The target is a DUF2171 domain-containing protein from a Deltaproteobacteria bacterium.

Target sequence: MDNQDRPAPPAASAPADQFYRGRIVRLSSGRQSGVVQSYSTGREIPFAFAHVVVLGDKRRFDDLHIATEVAYDVSWTSSGLRISVMKILN

Starting nanobody, numbered sequentially along the chain: QVQLQESGGGLVMTGGSLRLSCAVSGRTSSILAIAWFRQAPGKEREFVSGMDLYDGGTYSADSVKDRFTISRDKTKNTVYLQMNSLKPEDTAVYYCAASRSGGPRALLLAEKYDYWGQGTQVTVSS

Predicted structure:
């Protein structure tokens, strides 16, 4: 019996998500760099791992694989829009 | 650099409305967030409403979310705060601020904002 009594989603806080979300779509181990594709905008945002503030328990470049989900922030740099903060989720 | 100029403040009766404007000029393509903050006498500056220019989302503090609306006219590089159903506790100096950093959590944090306007006074009388 299917029903509509699924748990309500958590009430949104402002802002409800504390990071943007995306997945790794490219990696270069030699440059220790990569690209995140945003879930919400579809934008591809590059990063150089040495310049990213990494949060959480997984903190090494080798923890990243194609399709790894990340939480992230962005900032404008002289080279363009870049990932500034990353949390490696799964 | 980026310059912000607020306008539209003034004296209004309880229950009234005001529309604040923030004209944004300079290197505007590098801005990822624009927000309104306010500061009442003797209180800390607090977030009111903000616009995330990375994903287009808007957010407002719980105390104002049913009464205040943030919007943008992209052709004029102007951000607005429509304030309805005003109360005496809304009395404050309102500041427009802009940031080169983007993130949903950072949008609420005054220390993440790089550019600030001079402020415009809003006074709500009984």
């Amino acid at each position: 019996m299917d029903n509509q009594d699924r748990p309500a989603p958590p009430a949104a806080s402002a802002p409800a998500d504390q990071f943007y979300r995306g997945r790794i779509v490219r990696l270069s181990s030699g440059r220790q760099s990569g690209v995140v594709q945003s879930y919400s905008t579809g934008r591809e945002i590059p990063f150089a791992f040495a310049h990213v503030v990494v949060l959480g328990d997984k903190r090494r470049f080798d923890d990243l694989h194609i399709a790894t989900e990340v939480a992230y922030d962005v900032s404008w740099t002289s080279s363009g829009l870049r990932i500034s903060v990353m949390k490696i989720l799964n | 650099q980026v310059q912000l100029q607020e306008s539209g403040g003034g004296l209004v009766m309880t229950g009234g409305s005001l529309r604040l404007s923030c004209a944004v000029s300079g290197r505007t393509s590098s801005i990822l967030a624009i927000a309104w903050f306010r500061q009442a006498p003797g209180k800390e500056r607090e977030f009111v409403s903000g616009m995330d220019l990375y994903d287009g989302g808007t957010y407002s503090a719980d105390s104002v979310k049913d009464r205040f609306t943030i919007s943008r006219d992209k052709t004029k590089n102007t951000v607005y705060l429509q304030m309805n159903s005003l109360k005496p506790e809304d009395t404050a100096v309102y500041y427009c601020a802009a940031s080169r950093s983007g993130g949903p959590r950072a949008l609420l944090l005054a220390e993440k904002y790089d550019y600030w306007g001079q402020g415009t006074q809003v006074t709500v009388s009984s």

All structures and outcomes here are computed, and none has been confirmed by experiment.

What does Ser30→Val/Leu32→Met do in the nanobody's CDR1, where Ser30 rests on target Trp76 and Leu32 on Val74, Ser75, Trp76 and Leu81?

Prediction: The modelled interface is essentially unchanged, so the starting nanobody remains the parent sequence, on which the next variant is built. Val30 still meets Trp76, while Met32 keeps only Trp76 and Leu81. A new salt bridge from binder Arg105 to target Asp73 may offset the lost packing.

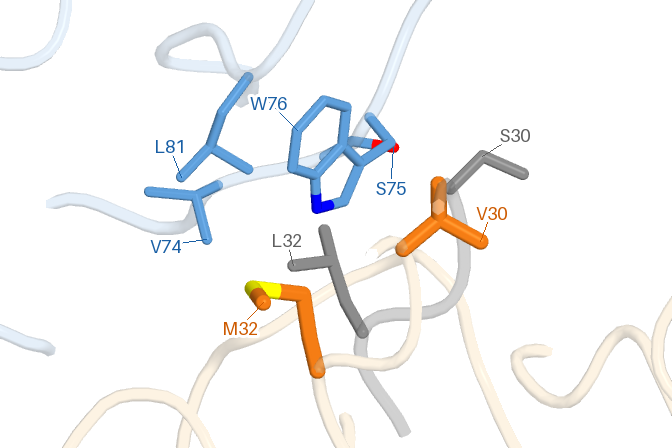
Ser30→Val/Leu32→Met beside target Val74, Ser75, Trp76 and Leu81, with old side chains gray, new ones orange and target residues blue. Only one of the repeated predictions is pictured each time, with dashes for its possible hydrogen bonds; some don't hold up in repeat predictions, and the text doesn't count them.

Ser29 in CDR1 grazes target Trp76, and Arg105 in CDR3 lies against Gln18. What follows from Ser29→Asp/Arg105→Gln?

Prediction: The modelled interface holds level, and neither substitution is kept. Both new residues make their predecessors' contacts, suggesting that touching Gln18 needs no positive charge.

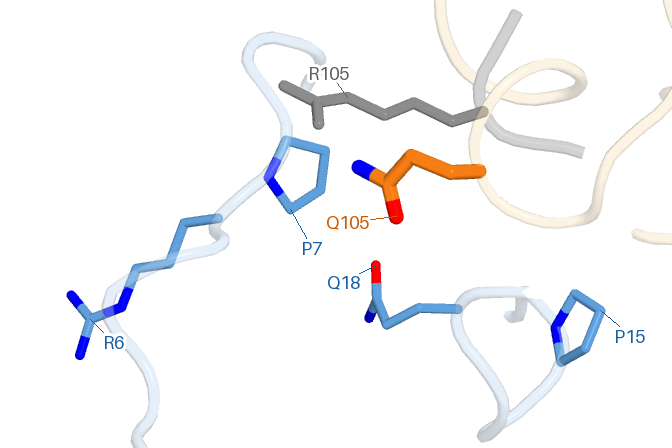
Arg105→Gln near target Gln18.

How does Pro104→Val fare, given that this CDR3 proline nestles against target Pro15, Gln18, Phe19 and Tyr20?

Prediction: The modelled interface deteriorates, and proline stays. Valine touches the same four residues, so the contacts do not explain the loss.

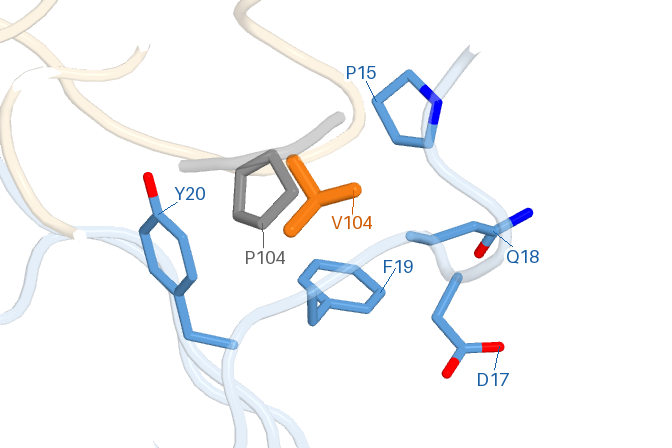
Pro104→Val by target Pro15, Gln18, Phe19 and Tyr20, with the old binder laid onto the new pose.

Ser29 only brushes target Trp76, while Leu108 in CDR3 covers Ala14 and Pro15. What comes of Ser29→Phe/Leu108→Phe?

Prediction: The modelled interface improves, and this variant becomes the parent sequence. Phe29 packs against Trp76, and Phe108 against Pro15 alone. Binder Arg105 gains target Ala16, while Tyr59 and Pro104 let go of Pro15. The aromatic pairing with Trp76 is a plausible cause, though this variant cannot separate the substitutions.

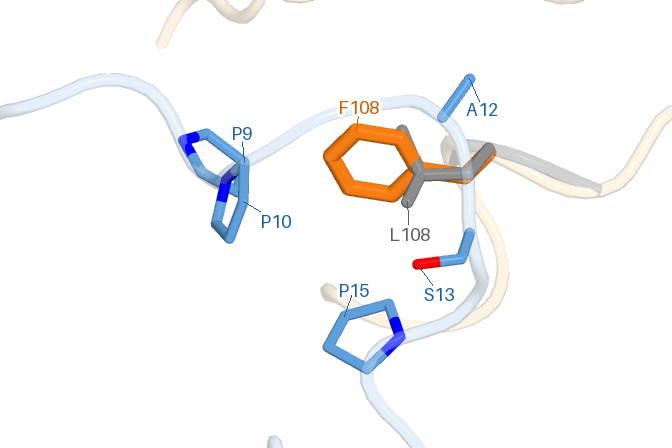
Leu108→Phe near target Pro15, with the old binder laid onto the new pose.

What about Ser30→Thr/Tyr54→Phe? Ser30 touches target Trp76, and Tyr54 in CDR2 sits among Tyr20, Arg43, Tyr72 and Val74, hydrogen-bonding to Tyr72.

Prediction: The pose shifts and the modelled interface improves, so both substitutions enter the parent sequence. Thr30 stays on Trp76. Phe54 gives up the hydrogen bond but adds Ile45 and Leu81 to its neighbours. This largely nonpolar pocket may prefer a ring without a hydroxyl, although Thr30 could also contribute.

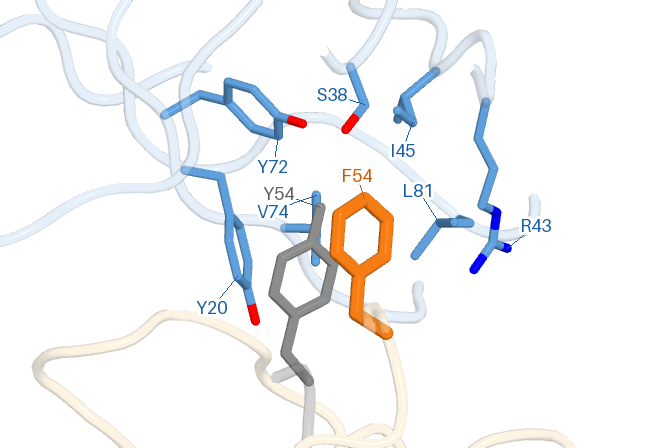
Tyr54→Phe among target Tyr20, Arg43, Ile45, Tyr72, Val74 and Leu81.

In CDR3, Gly102 forms a backbone-to-backbone hydrogen bond with target Val74, and the backbone of Gly103 bonds to Tyr20. What happens with Gly102→Arg/Gly103→Leu?

Prediction: The modelled interface deteriorates sharply, and the glycines stay. No reliable binding arrangement emerges. Glycine lets a backbone bend and approach closely, and one or both large side chains probably prevent that.

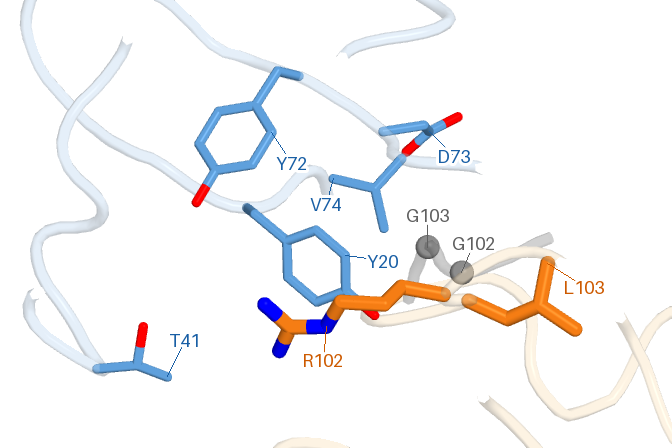
Gly102→Arg/Gly103→Leu near target Tyr20 and Val74, with the variant laid onto the earlier design's pose.

And what does Gly102→Ala do alone, adding one methyl group beside the backbone bond to target Val74?

Prediction: The modelled interface deteriorates, so alanine is dropped. The bond survives in a shifted pose, and Ala102 touches Tyr20. Binder Ser101 and Arg105 even gain hydrogen bonds to target Ser75 and Gln18. These additions do not account for the decline, but the methyl may push the loop from its preferred position.

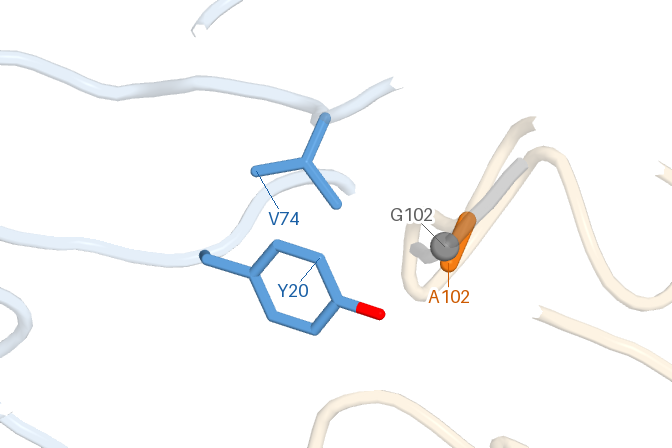
Gly102→Ala by target Tyr20 and Val74.

Phe29 lies against target Trp76. What is the effect of Phe29→Ser, which restores the starting residue?

Prediction: With serine back, the modelled interface deteriorates, and Phe29 is retained. The pose moves, and Ser29 scarcely reaches Trp76. This single substitution shows that Phe29 matters in the model, probably through its broad nonpolar contact with the tryptophan.

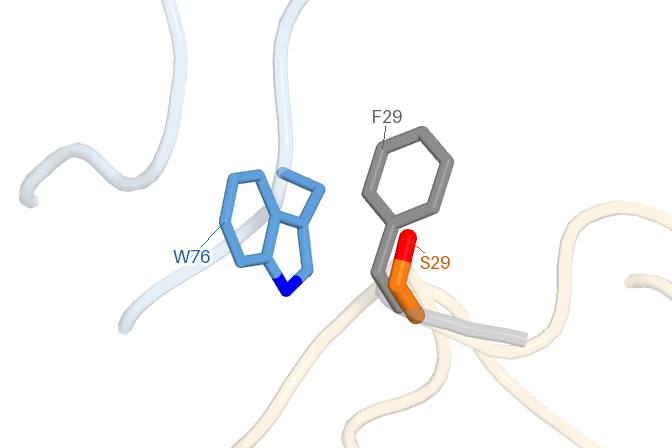
Phe29→Ser beside target Trp76.

Ala106 in CDR3 has no consistent contact with the target. What does Ala106→Leu bring?

Prediction: The modelled interface improves, and Leu106 joins the parent sequence. In a shifted pose it packs against target Asp73, while binder Arg105 leaves Gln18. Leucine cannot pair with the aspartate's charge, so the gain likely comes from covering more surface or reseating the loop.

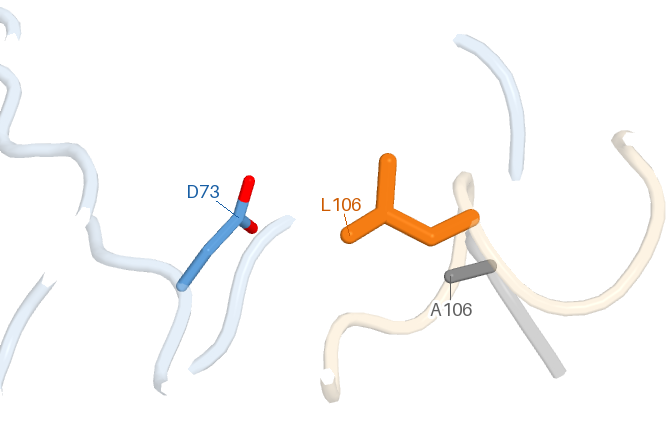
Ala106→Leu next to target Asp73.

Leu32 now contacts target Val74, Ser75 and Leu81, while Tyr59 in CDR2 has no stable partner. How does Leu32→Val/Tyr59→Ile compare?

Prediction: There is no real change in the modelled interface, and the parent sequence stands. As the pose shifts, Val32 only skims Leu81, Ile59 skims Ser13, and binder Leu106 loses Asp73. Compensation may come from binder Arg100 packing on Trp76 and Ser101 hydrogen-bonding to Ser75.

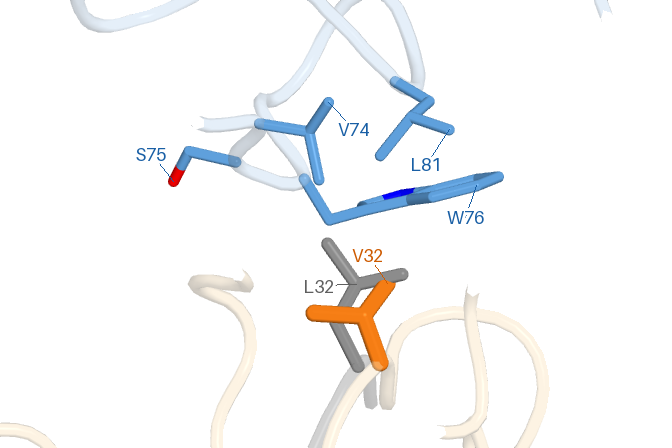
Leu32→Val near target Val74, Ser75, Trp76 and Leu81.

Ser101 in CDR3 lightly touches target Val74 and Ser75. What happens with Ser101→Arg?

Prediction: The modelled interface stays about level, and serine remains. Although the pose shifts, arginine makes the same faint contacts, apparently finding no partner for its charge.

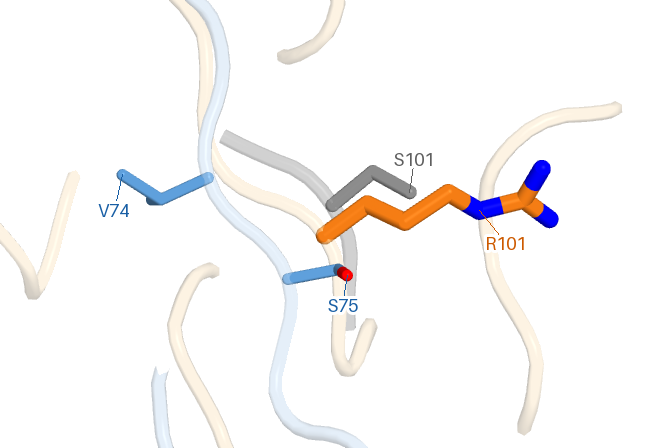
Ser101→Arg near target Val74 and Ser75.

Where does Leu32→Gln/Asp52→Ile lead? Leu32 rests on target Val74, Ser75 and Leu81, and Asp52 in CDR2 both packs against and hydrogen-bonds to Tyr20.

Prediction: The modelled interface deteriorates severely, and the variant is set aside. Gln32 keeps only Leu81. Ile52 touches Tyr20 but cannot hydrogen-bond through its side chain, and binder Gly103 also loses its bond to Tyr20. Binder Asp55 forms a replacement bond, without rescuing the result. Lost packing, a disrupted polar network or both may be responsible.

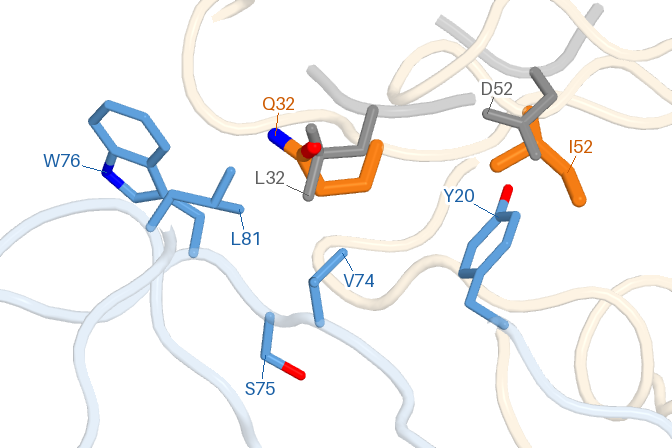
Leu32→Gln/Asp52→Ile near target Tyr20, Val74, Ser75 and Leu81.

Tyr59 has no settled target contact, and Gly102 bonds to the backbone of target Val74. What results from Tyr59→Phe/Gly102→Tyr?

Prediction: The modelled interface deteriorates steeply, with no dependable pose, so neither substitution is kept. Tyr102 is the likelier cause, since even alanine was unfavorable there, but Phe59 is not tested alone.

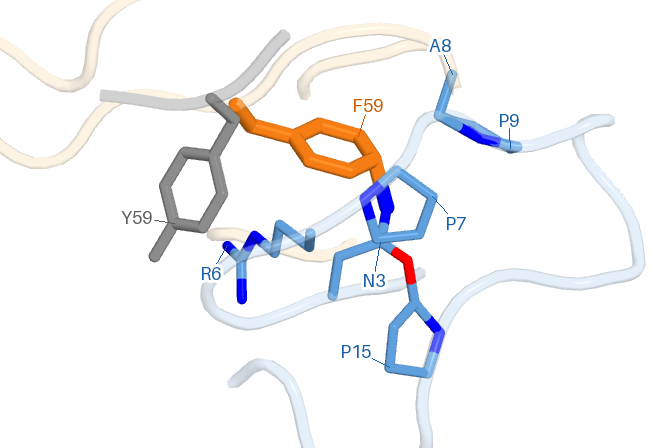
Tyr59→Phe near target Pro9 and Pro15.

What of Leu32→Asn/Asp52→Met, which replaces the leucine on target Val74, Ser75 and Leu81 and the aspartate bonded to Tyr20?

Prediction: Here the modelled interface deteriorates greatly, and the parent sequence is unchanged. The complex cannot be placed with confidence. As with Gln32/Ile52, a polar residue faces a mostly nonpolar patch while Tyr20 loses its carboxylate partner, and the two effects cannot be separated.

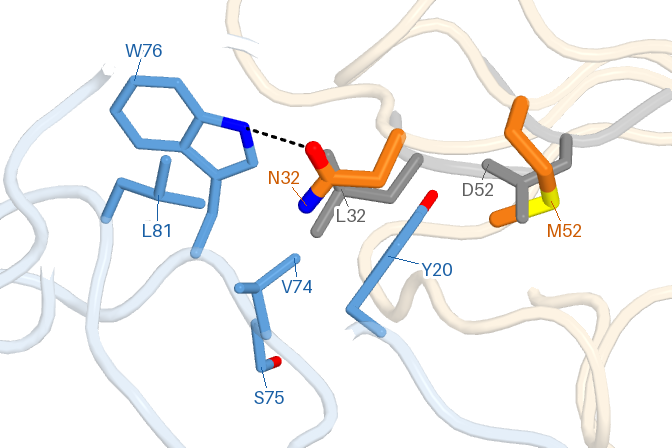
Leu32→Asn/Asp52→Met near target Tyr20, Val74, Ser75 and Leu81.

Arg100 in CDR3 makes a backbone-to-backbone hydrogen bond with target Trp76. What does Arg100→Asn do?

Prediction: The modelled interface barely changes, and arginine stays. Asn100 makes the same bond, which suggests that the main chain does the work here.

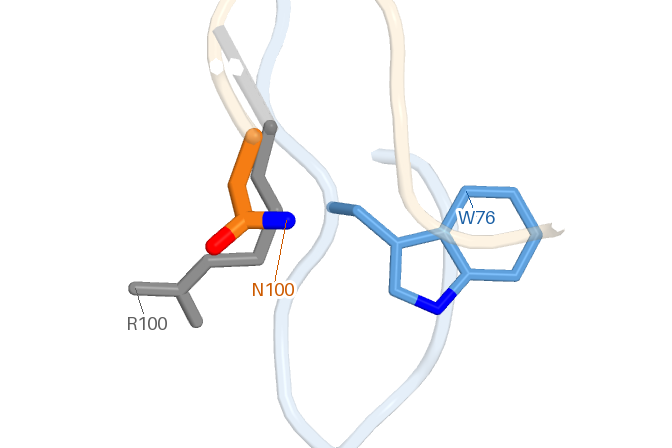
Arg100→Asn beside target Trp76.

How does Gly102→Phe fare on its own, at the backbone bond to target Val74?

Prediction: The modelled interface deteriorates heavily, so glycine is retained. Phe102 keeps the bond and packs on Tyr20, and binder Ser101 engages Ser75. However, the pose shifts, Gly103 loses its bond to Tyr20, and Leu106 leaves Asp73. The ring probably displaces the loop, consistent with every substitution tried here.

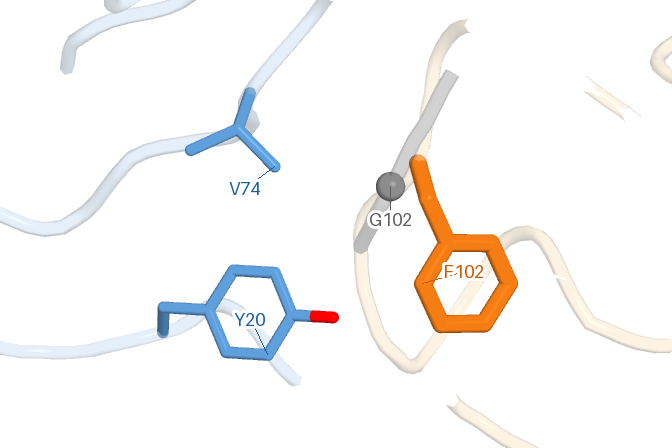
Gly102→Phe by target Tyr20 and Val74, with the old binder laid onto the new pose.

Pro104 now sits against target Gln18, Phe19 and Tyr20. What is the effect of Pro104→Lys?

Prediction: The modelled interface is much as before, and proline stays. Lysine keeps all three contacts in a shifted pose, so the proline ring seems dispensable here. Valine's poorer showing might reflect its branching near the backbone, or the different parent sequence.

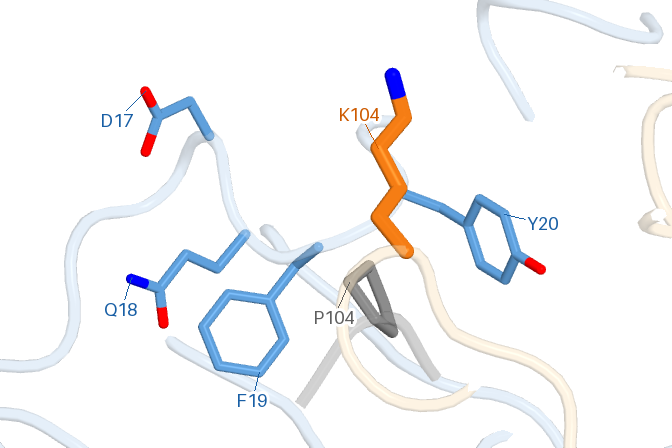
Pro104→Lys by target Gln18, Phe19 and Tyr20.

Phe108 leans on target Pro15. What follows from Phe108→Lys?

Prediction: The modelled interface neither improves nor deteriorates appreciably, and phenylalanine remains. Lys108 merely brushes Ala14, so the Pro15 contact appears to contribute little. This fits Phe29 supplying most of the gain when the two phenylalanines arrived together.

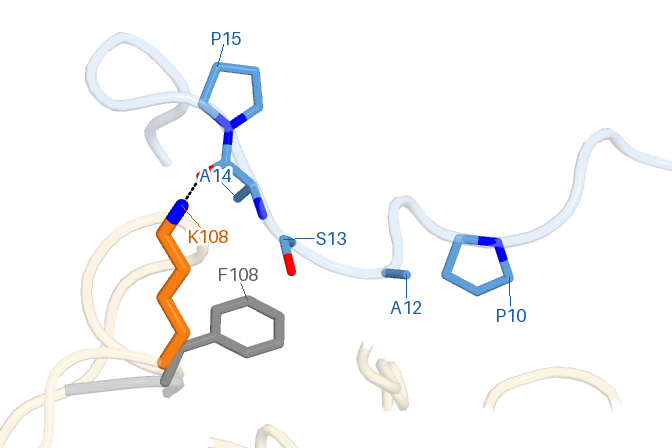
Phe108→Lys near target Ala14 and Pro15.

The best design carries Ser29→Phe/Ser30→Thr/Tyr54→Phe/Ala106→Leu/Leu108→Phe. Its modelled interface is confidently predicted and improves greatly on the starting one.

Final sequence: QVQLQESGGGLVMTGGSLRLSCAVSGRTFTILAIAWFRQAPGKEREFVSGMDLFDGGTYSADSVKDRFTISRDKTKNTVYLQMNSLKPEDTAVYYCAASRSGGPRLLFLAEKYDYWGQGTQVTVSS

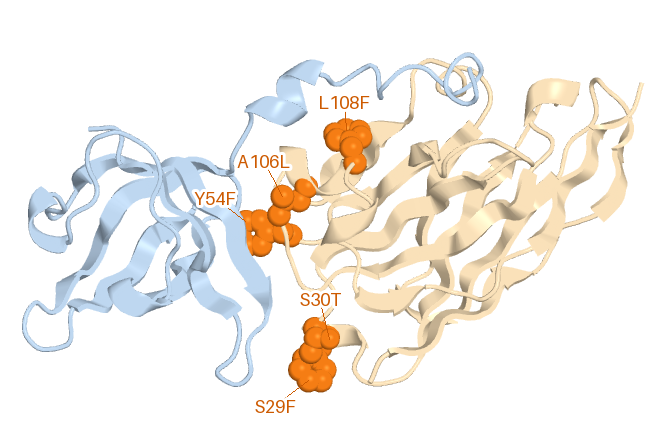
The whole final complex, with the target pale blue, the binder pale orange and side chains that differ from the start as orange spheres.

What, then, does this target want from a binder? The predictions favor nonpolar packing around a closely fitted CDR3 backbone. They favor an aromatic residue at binder position 29 against target Trp76, and leucine at 106 against Asp73, each supported by a single substitution. Phe54 suits the pocket formed by target Tyr20, Arg43, Ile45, Tyr72 and Val74, though it shares its credit with Thr30 on Trp76.

In CDR3, binder positions 100, 102 and 103 make backbone hydrogen bonds to target Trp76, Val74 and Tyr20, respectively. The predictions favor keeping both glycines, with the firmer evidence at 102. They also favor a nonpolar residue at 32 together with Asp52, which hydrogen-bonds to Tyr20. Binder Arg105 forms a salt bridge with target Asp73 in the final model, but its value there is untested. Positions 100, 101 and 108 each tolerate a quite different side chain, and 104 accepts lysine.

The changes to avoid, according to the predictions, are any side chain at 102, serine at 29, valine at 104, and a polar residue at 32 combined with the loss of Asp52.